# An antibody Fv against an acyl carrier protein

The target is a gammaproteobacterial acyl carrier protein: MSQLRVSEDSITQFVLEKLAIRTAIPLKDLTEDTLFSDIGVDSLKAVLICGYLEDEYELEIDPSLMFKHQSAKQVAKALIELMQGDGK

The starting binder is this antibody Fv: VH: EVKLVESGGGLVKPGGSLKLSCAASGFTLNKFRMSWVRQTPEKRLEWVVSIRAKGSTDYLDSVKGRFTVSRDNARNILYLQMTSLRSEDTAMYFCARLLRYPLEGTYVGNVWGAGTSVTVSS VL: DVLMTQTPLSLPVSLGDQASISCRSSQTLLNRNEKNRLDWFLQKPGQSPKLLIYKGSNRYSGVPDRFSGSGSGTDFTLKISRVEAEDLGVYYCFQSLSPPQTFGGGTKLEIK

The predicted pose of the binder on its target:
């Protein structure tokens, strides 16, 4: 298996897949800019998705990540910054 | 370039103390979980301690209360303060960042230093 | 603590042979994303460990494709399809699912 790169796009796709599962909305109906508030992502779903992200990327993610950011794209950008060591 | 350089190892008697340093370059130390891993003379590898980006720590049970991990964020240095040293603490001590994924555009991943040797002997 | 058992402890080979190393854990290493928190490291003489395989089967950056990892849950295998001189050293499996993180006892790959 060749080396798998982690990118903003790959994290975005991962978040969309978990959103589809947790909201029961088909993946084809979700976009990187879909607002969490528009699809019924409550605090419980947000915590669950954060847990999936920690497990997948082996990062220490502040639980507030899903509350500070409104879309899969914004979450992915925040994770890339954590991975690069910028943090802000 | 991402690099970790350990120092401060040496020969010490049982009950003694030693402070190890790990200078990090090419990344901001306090943005990542950092670990100390040791290798015994029998070549067994043993995780010793981690410090998370937010500062929380986990220790191997056998070193709790004797070892303290800390960092100087301004100098980008990780420390391991060891006290009440025992012969079973004799090992090569590695500083490590144990990330697995390479990032697109930058190489961020698994990094180990070359180690610093600690010998606890009468 | 999760016990990690490697077999064999020593694996003598001729260059060009296939090599196979086993690692067993005392409990499942699958996380909630159904990913195995099992890595393989190689330590060559005089060097620090280097990551070869992560999450059971994924080759790390720069690792030749003659290395492959397989298995899931509690039973894992590292295979080297054609052993080269630079593959010699000690192989360790490592679990990062449950604290404390633990290594296997090592398998020394050496020339017959």
């Amino acid at each position: 298996m060749s080396q798998l790169r982690v990118s903003e796009d790959s994290i975005t796709q991962f978040v969309l897949e978990k959103l589809a599962i947790r909201t029961a909305i088909p993946l084809k109906d979700l976009t990187e800019d879909t607002l969490f508030s528009d699809i019924g992502v409550d605090s419980l779903k947000a915590v669950l998705i954060c847990g999936y992200l920690e497990d997948e990327y082996e990062l220490e993610i502040d639980p507030s990540l899903m509350f500070k950011h409104q879309s899969a794209k914004q979450v992915a950008k925040a994770l890339i910054e954590l991975m690069q060591g910028d943090g802000k | 370039e991402v690099k970790l350089v350990e120092s401060g190892g040496g020969l010490v008697k049982p009950g003694g103390s030693l402070k190890l340093s790990c200078a990090a370059s090419g990344f901001t130390l306090n943005k990542f979980r950092m670990s100390w891993v040791r290798q015994t003379p029998e070549k067994r590898l043993e995780w010793v301690v981690s410090i998370r980006a937010k500062g929380s720590t986990d220790y191997l049970d056998s070193v709790k209360g004797r070892f303290t991990v800390s960092r100087d964020n301004a100098r980008n240095i990780l420390y391991l303060q060891m006290t009440s040293l025992r012969s079973e603490d004799t090992a090569m001590y590695f500083c490590a960042r144990l990330l697995r994924y390479p990032l697109e555009g930058t190489y961020v991943g698994n990094v180990w230093g070359a180690g610093t040797s600690v010998t606890v002997s009468s | 603590d999760v016990l990690m058992t490697q077999t064999p402890l020593s694996l003598p080979v001729s260059l060009g042979d296939q090599a196979s190393i086993s690692c067993r854990s005392s409990q499942t290493l699958l996380n909630r994303n159904e990913k195995n928190r099992l890595d393989w490291f190689l330590q060559k003489p005089g060097q620090s460990p280097k990551l070869l395989i992560y999450k059971g089967s994924n080759r790390y950056s720069g690792v030749p494709d003659r290395f492959s990892g397989s298995g899931s849950g509690t039973d894992f295998t590292l295979k080297i399809s054609r052993v080269e001189a630079e593959d010699l050293g000690v192989y360790y499996c490592f679990q990062s699912l449950s604290p404390p993180q633990t290594f296997g006892g090592g398998t020394k790959l050496e020339i017959k």

Binder residues carry H: for the heavy chain or L: for the light chain, and target residues have no prefix. Numbering is sequential along each chain.

The site centers on the acidic residues Asp55, Glu56, Glu58 and Glu60, which the starting binder meets with arginines and lysines. CDR-H3 also reaches Val6, Tyr57 and Met83, while CDR-L1 lies against Tyr52.

All structures and binding outcomes here are computed, not measured. Each variant is compared with the baseline, the best design up to that point.

## CDR-H3 and CDR-L1 around Glu58 and Arg5

What binding outcome is expected from H:Arg100→Ser with L:Lys35→Arg? Binding is likely improved, and the variant becomes the baseline. In CDR-H3, H:Ser100 replaces a salt bridge to Glu58 with hydrogen bonds, one involving backbone. In CDR-L1, L:Arg35 keeps the salt bridge to Glu56 and adds packing against it. Glu58 already pairs with L:Arg37, so a second arginine may be dispensable, though either substitution could account for the gain.

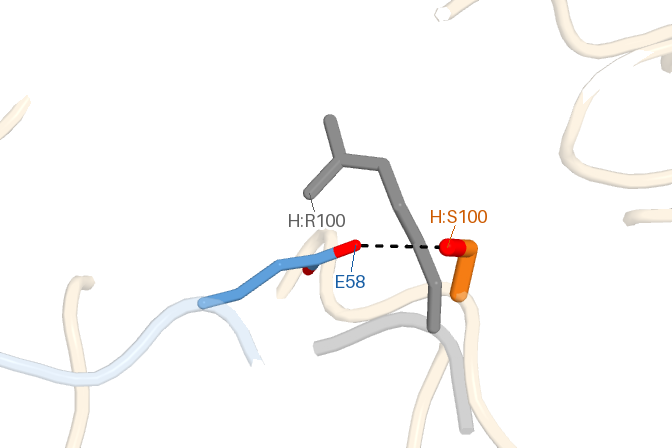
H:Arg100→Ser beside Glu58, with the old side chain gray, the new one orange and the target blue. Only one of the repeated predictions is pictured each time, with dashes for its possible hydrogen bonds; the description keeps to bonds found in a majority of the models.

How would binding shift with H:Pro102→Glu and H:Leu103→Gln? It would probably strengthen, so both are kept. H:Glu102 preserves the backbone hydrogen bond to Val6 and adds a salt bridge to Arg5. H:Gln103 still touches Gln84 but gives up leucine's packing on Val6 and Met83. Elsewhere, H:Arg33 pairs with Glu58, and L:Arg35 and L:Lys55 reach Leu4. The new charge pairs may outweigh the lost nonpolar contact.

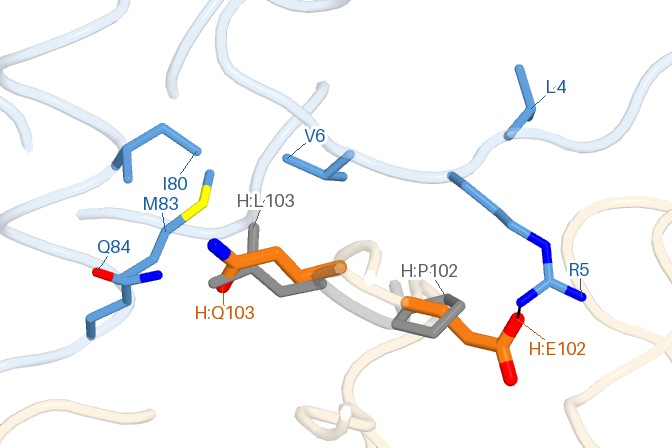
H:Pro102→Glu and H:Leu103→Gln near Leu4, Arg5, Val6, Ile80, Met83 and Gln84.

Would you agree that H:Glu102→Asp makes a better binder? The prediction disagrees: it binds worse, and glutamate stays. H:Asp102 holds neither Arg5 nor Val6, and the pose shifts, with H:Gly105 taking over from H:Glu104 in backbone bonding to Val6. Aspartate has the same charge but is one methylene shorter, so reach may matter here.

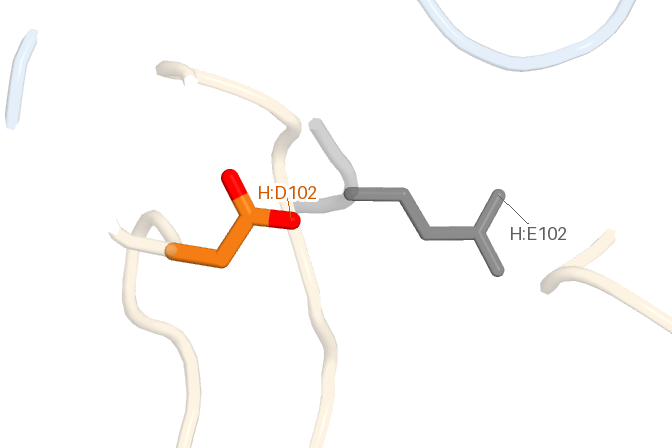
H:Glu102→Asp, with the old binder laid onto the new pose and no target residue close enough to draw.

Should H:Leu99→Tyr and L:Arg37→Gly go into affinity maturation? No; they are predicted to undermine binding. H:Tyr99 in CDR-H3 packs on Glu58 just as leucine does, but glycine removes the packing and salt bridge that L:Arg37 makes there. H:Arg33 also lets go of Glu58. Leaving this carboxylate without its basic partners is a plausible cost.

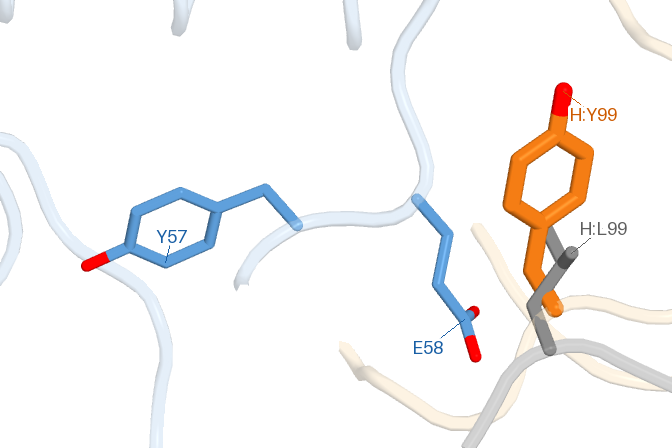
H:Leu99→Tyr beside Tyr57 and Glu58.

## The Tyr52 helix and the Leu4 loop

Do L:Asn33→Val and L:Asn58→Asp improve or worsen binding? They are predicted to worsen it greatly and are discarded. L:Asn33 in CDR-L1 rests on Phe14 and Tyr52 and hydrogen-bonds to the Tyr52 backbone. Valine packs on Lys18 and Tyr52 but cannot make that bond. In CDR-L2, aspartate loses the bond from L:Asn58 to the Leu4 backbone and only grazes that residue. Both amides can donate hydrogen bonds, which may be what the replacements lack.

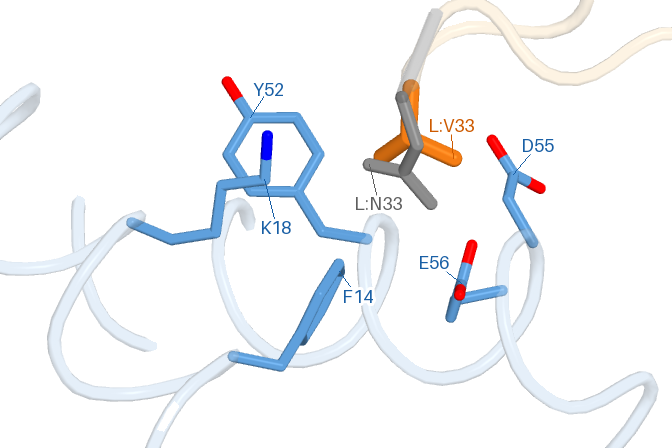
L:Asn33→Val among Phe14, Lys18, Tyr52, Asp55 and Glu56.

What is the expected result of H:Glu102→Pro with L:Arg35→Lys? Binding is likely impaired, so the baseline stands. H:Pro102 touches Leu4 but lacks glutamate's bonds to Arg5 and Val6. L:Lys35 still pairs with Glu56 but no longer packs on it or on Leu4, and H:Glu104 loses its backbone bond to Val6. Together, these returns to the starting residues seem to loosen the hold on the target's N-terminal loop.

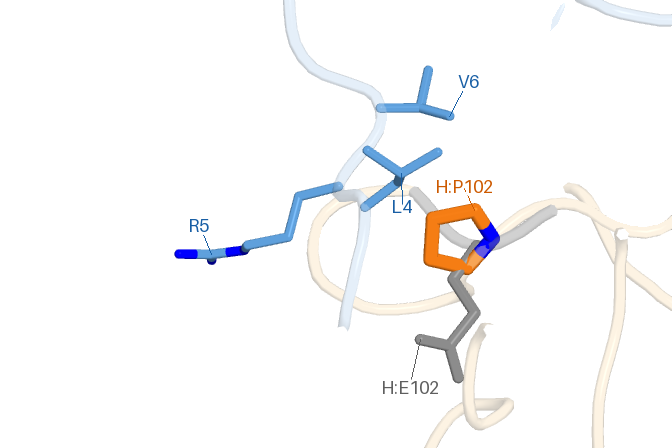
H:Glu102→Pro beside Leu4, Arg5 and Val6.

How would binding respond to H:Leu98→Arg and L:Asn33→Ser? It would likely weaken sharply, and neither is kept. The variant has no reliable modelled pose, so its contacts cannot be read. In the baseline, H:Leu98 in CDR-H3 only brushes Glu58, while L:Asn33 holds Phe14 and Tyr52. A long charged side chain might disturb CDR-H3, or serine might be too short to replace the amide.

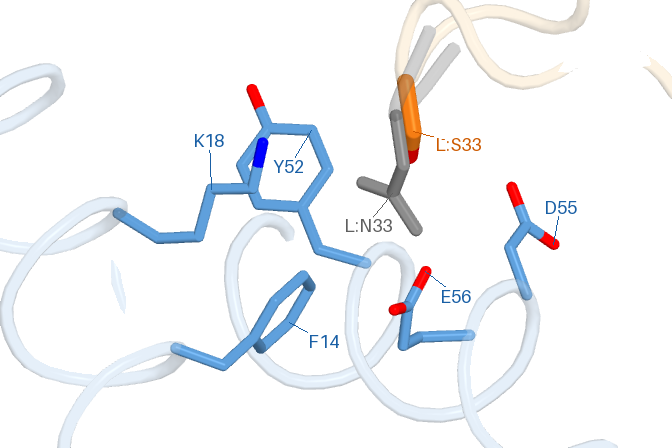
L:Asn33→Ser, laid onto the earlier design's pose, near Phe14, Lys18, Tyr52, Asp55 and Glu56.

Is the variant with L:Arg37→Gly and L:Arg59→Asn a better binder? No, it is predicted to bind worse and is set aside. Glycine again gives up the salt bridge to Glu58. In CDR-L2, L:Asn59 loses a backbone hydrogen bond with Gln3 and sits only loosely by Leu4. Both variants containing L:Gly37 fall behind, which suggests the arginine matters, although neither isolates it.

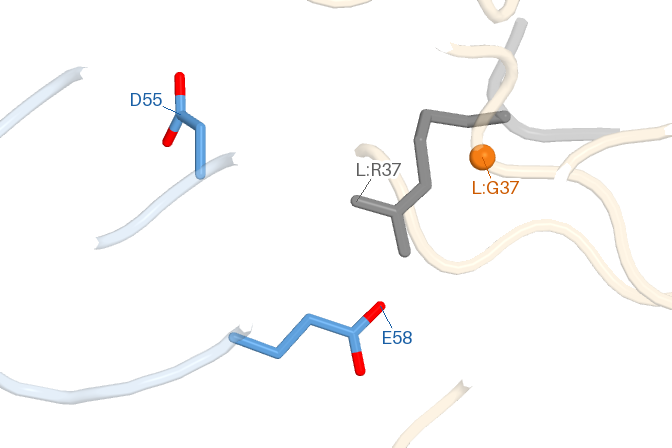
L:Arg37→Gly near Asp55 and Glu58.

## The Val6 and Met83 surface and its surroundings

Should H:Tyr101→Ser and L:Arg35→Tyr be carried forward? No; they are expected to undermine binding severely. No dependable pose emerges for this variant. Serine removes the CDR-H3 ring that lies against Val6, Tyr57 and Glu58, while tyrosine removes a positive charge facing Glu56. Either loss could be responsible.

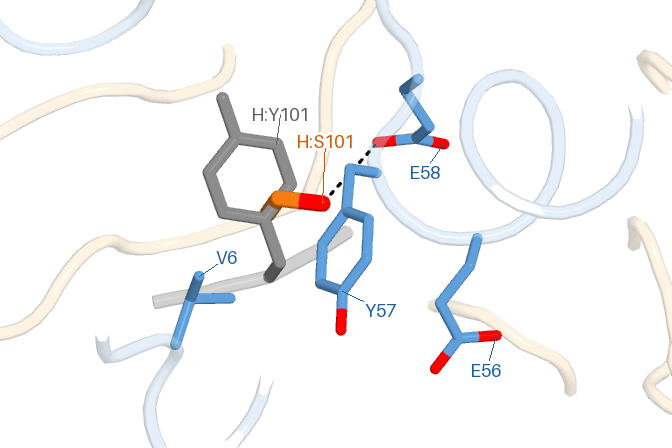
H:Tyr101→Ser near Val6, Glu56, Tyr57 and Glu58.

Do H:Tyr101→Phe and H:Gln103→Leu help or hurt binding? They are predicted to help greatly, and both enter the baseline. H:Phe101 keeps tyrosine's contacts and adds Met83. Where glutamine touches only Gln84, the restored H:Leu103 also packs on Val6, Ile80 and Met83. H:Thr106 and H:Val108 join in at Gln84 and Met83. This largely nonpolar patch probably suits side chains with no hydroxyl or amide to bury, which hints that the earlier gain with H:Gln103 came from its partner, H:Glu102.

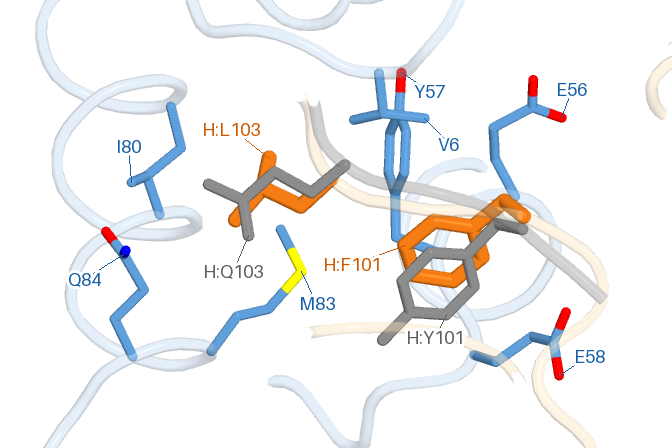
H:Tyr101→Phe and H:Gln103→Leu among Val6, Glu56, Tyr57, Glu58, Ile80, Met83 and Gln84.

What outcome is expected for L:Asn33→Ser with L:Asn58→Leu? Binding is likely much impaired, and both asparagines stay. In this baseline, L:Asn33 hydrogen-bonds to Lys18, Glu56 and the Tyr52 backbone, whereas serine retains only packing on Phe14. L:Leu58 turns a faint contact with the target's N-terminus into packing on Gln3. The lost hydrogen bonds seem the likelier cause, though position 33 is never changed alone.

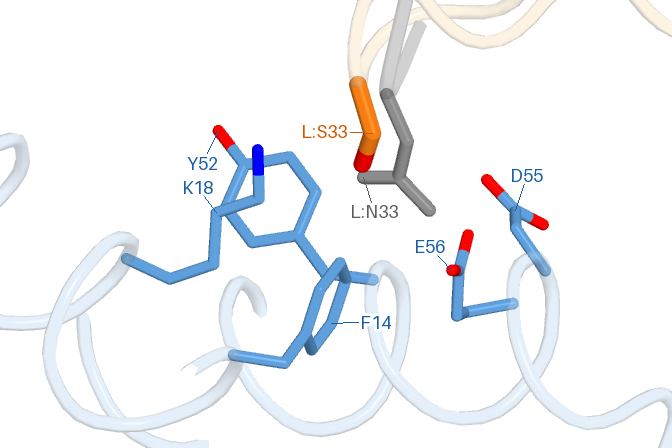
L:Asn33→Ser among Phe14, Lys18, Tyr52, Asp55 and Glu56.

How would binding shift with H:Lys31→Arg? It would probably strengthen, and this variant becomes the baseline. Lysine at this CDR-H1 position only skims Leu59 and the target's C-terminal end, while arginine packs on Leu82 and Gly85. The charge is unchanged, so the benefit plausibly comes from the broader guanidinium group making closer contact.

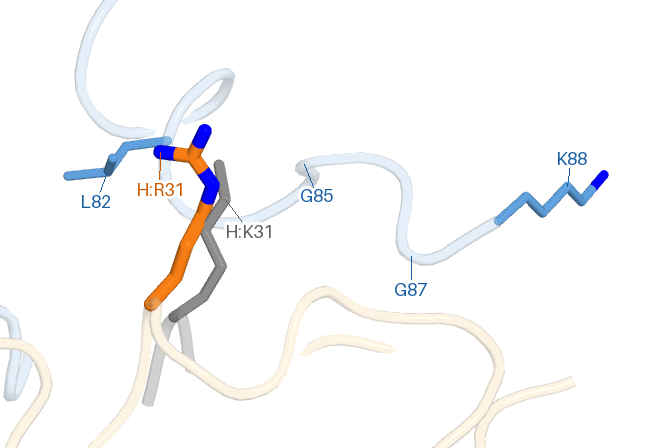
H:Lys31→Arg near Leu82, Gly85, Gly87 and Lys88.

Would you agree that H:Thr106→Tyr gives a better binder? The prediction says it binds worse, so threonine remains. Tyrosine keeps the contact with Gln84 and adds Ile80, but H:Leu103 loses Gln84, H:Ala53 stops packing on Glu60, and L:Arg35 leaves Leu4. The larger ring may displace its neighbors more than it helps.

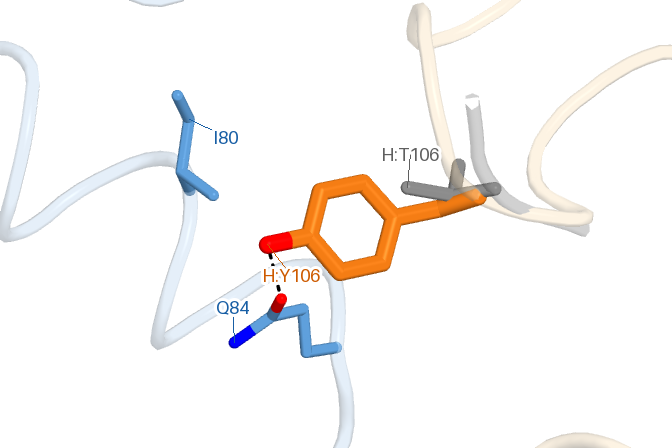
H:Thr106→Tyr beside Ile80 and Gln84.

## CDR-H1 with CDR-L2 and CDR-H3

Do H:Arg33→Gly and L:Ser61→Glu belong in the next design? No; they are predicted to undermine binding badly. L:Glu61 creates a salt bridge to Arg5 from a CDR-L2 position that had no stable contact. Glycine, however, removes the salt bridge from H:Arg33 to Glu58. H:Arg31 also loses Leu82, H:Phe32 loses Leu59, and H:Ala53 loses its backbone bond with Glu60. A peripheral charge pair apparently cannot offset this wider loosening of the heavy chain.

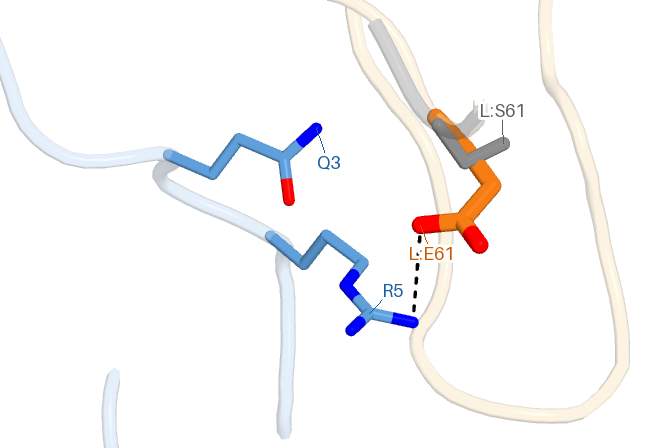
L:Ser61→Glu near Gln3 and Arg5.

Do H:Phe32→Met and H:Phe101→Ser improve or worsen binding? They are expected to worsen it greatly, and the baseline is unchanged. H:Met32 keeps Met83 but loses Leu59. H:Ser101 hydrogen-bonds to Glu58 but abandons the ring's packing on Val6, Tyr57, Glu58 and Met83, and H:Leu103 comes off Ile80. Both variants with H:Ser101 fare very poorly, consistent with a need for nonpolar bulk there, though each has a second substitution.

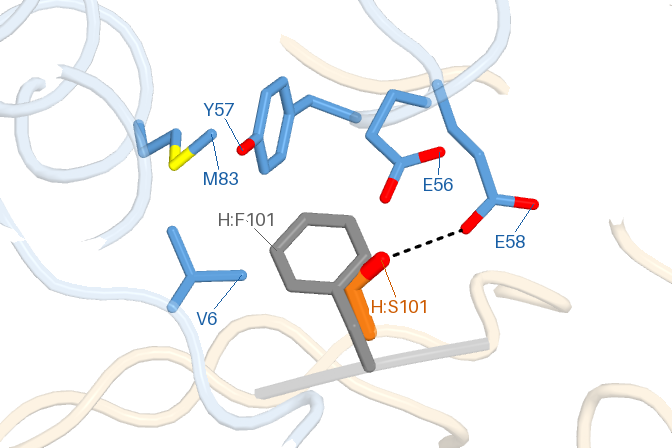
H:Phe101→Ser near Val6, Glu56, Tyr57, Glu58 and Met83.

## What the target wants from a binder

The best design overall carries H:Lys31→Arg, H:Arg100→Ser, H:Tyr101→Phe, H:Pro102→Glu and L:Lys35→Arg, with position H:103 back at its original leucine. It has a confidently modelled interface and is predicted to bind far better than the start.

Its sequence is: VH: EVKLVESGGGLVKPGGSLKLSCAASGFTLNRFRMSWVRQTPEKRLEWVVSIRAKGSTDYLDSVKGRFTVSRDNARNILYLQMTSLRSEDTAMYFCARLLSFELEGTYVGNVWGAGTSVTVSS VL: DVLMTQTPLSLPVSLGDQASISCRSSQTLLNRNERNRLDWFLQKPGQSPKLLIYKGSNRYSGVPDRFSGSGSGTDFTLKISRVEAEDLGVYYCFQSLSPPQTFGGGTKLEIK

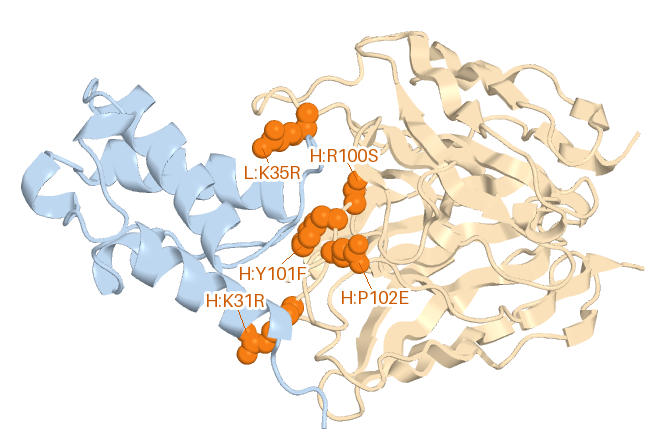
The final complex, with the target pale blue, the binder pale orange and the side chains that differ from the start as orange spheres.

The predictions favor nonpolar cover for the surface formed by Val6, Tyr57, Leu59, Ile80 and Met83, supplied by H:Phe101, H:Leu103 and H:Phe32. At its edge, they prefer arginine to lysine at H:31 and threonine to tyrosine at H:106.

For the acidic stretch, the favored design places L:Arg32 at Asp55, L:Arg35 at Glu56, and both H:Arg33 and L:Arg37 at Glu58, while a small serine suffices at H:100. Hydrogen bonds come from L:Asn33 at Tyr52 and Glu56, L:Asn58 at Leu4, and the H:Glu104 backbone at Val6. Glutamate is preferred to aspartate at H:102, although its salt bridge to Arg5 does not persist in the final model.

The predictions argue against shrinking H:Phe101, stripping the arginines that flank Glu58, or replacing L:Asn33, though these lessons all rest on paired substitutions. They also caution against gaining one contact at the rim while loosening several others.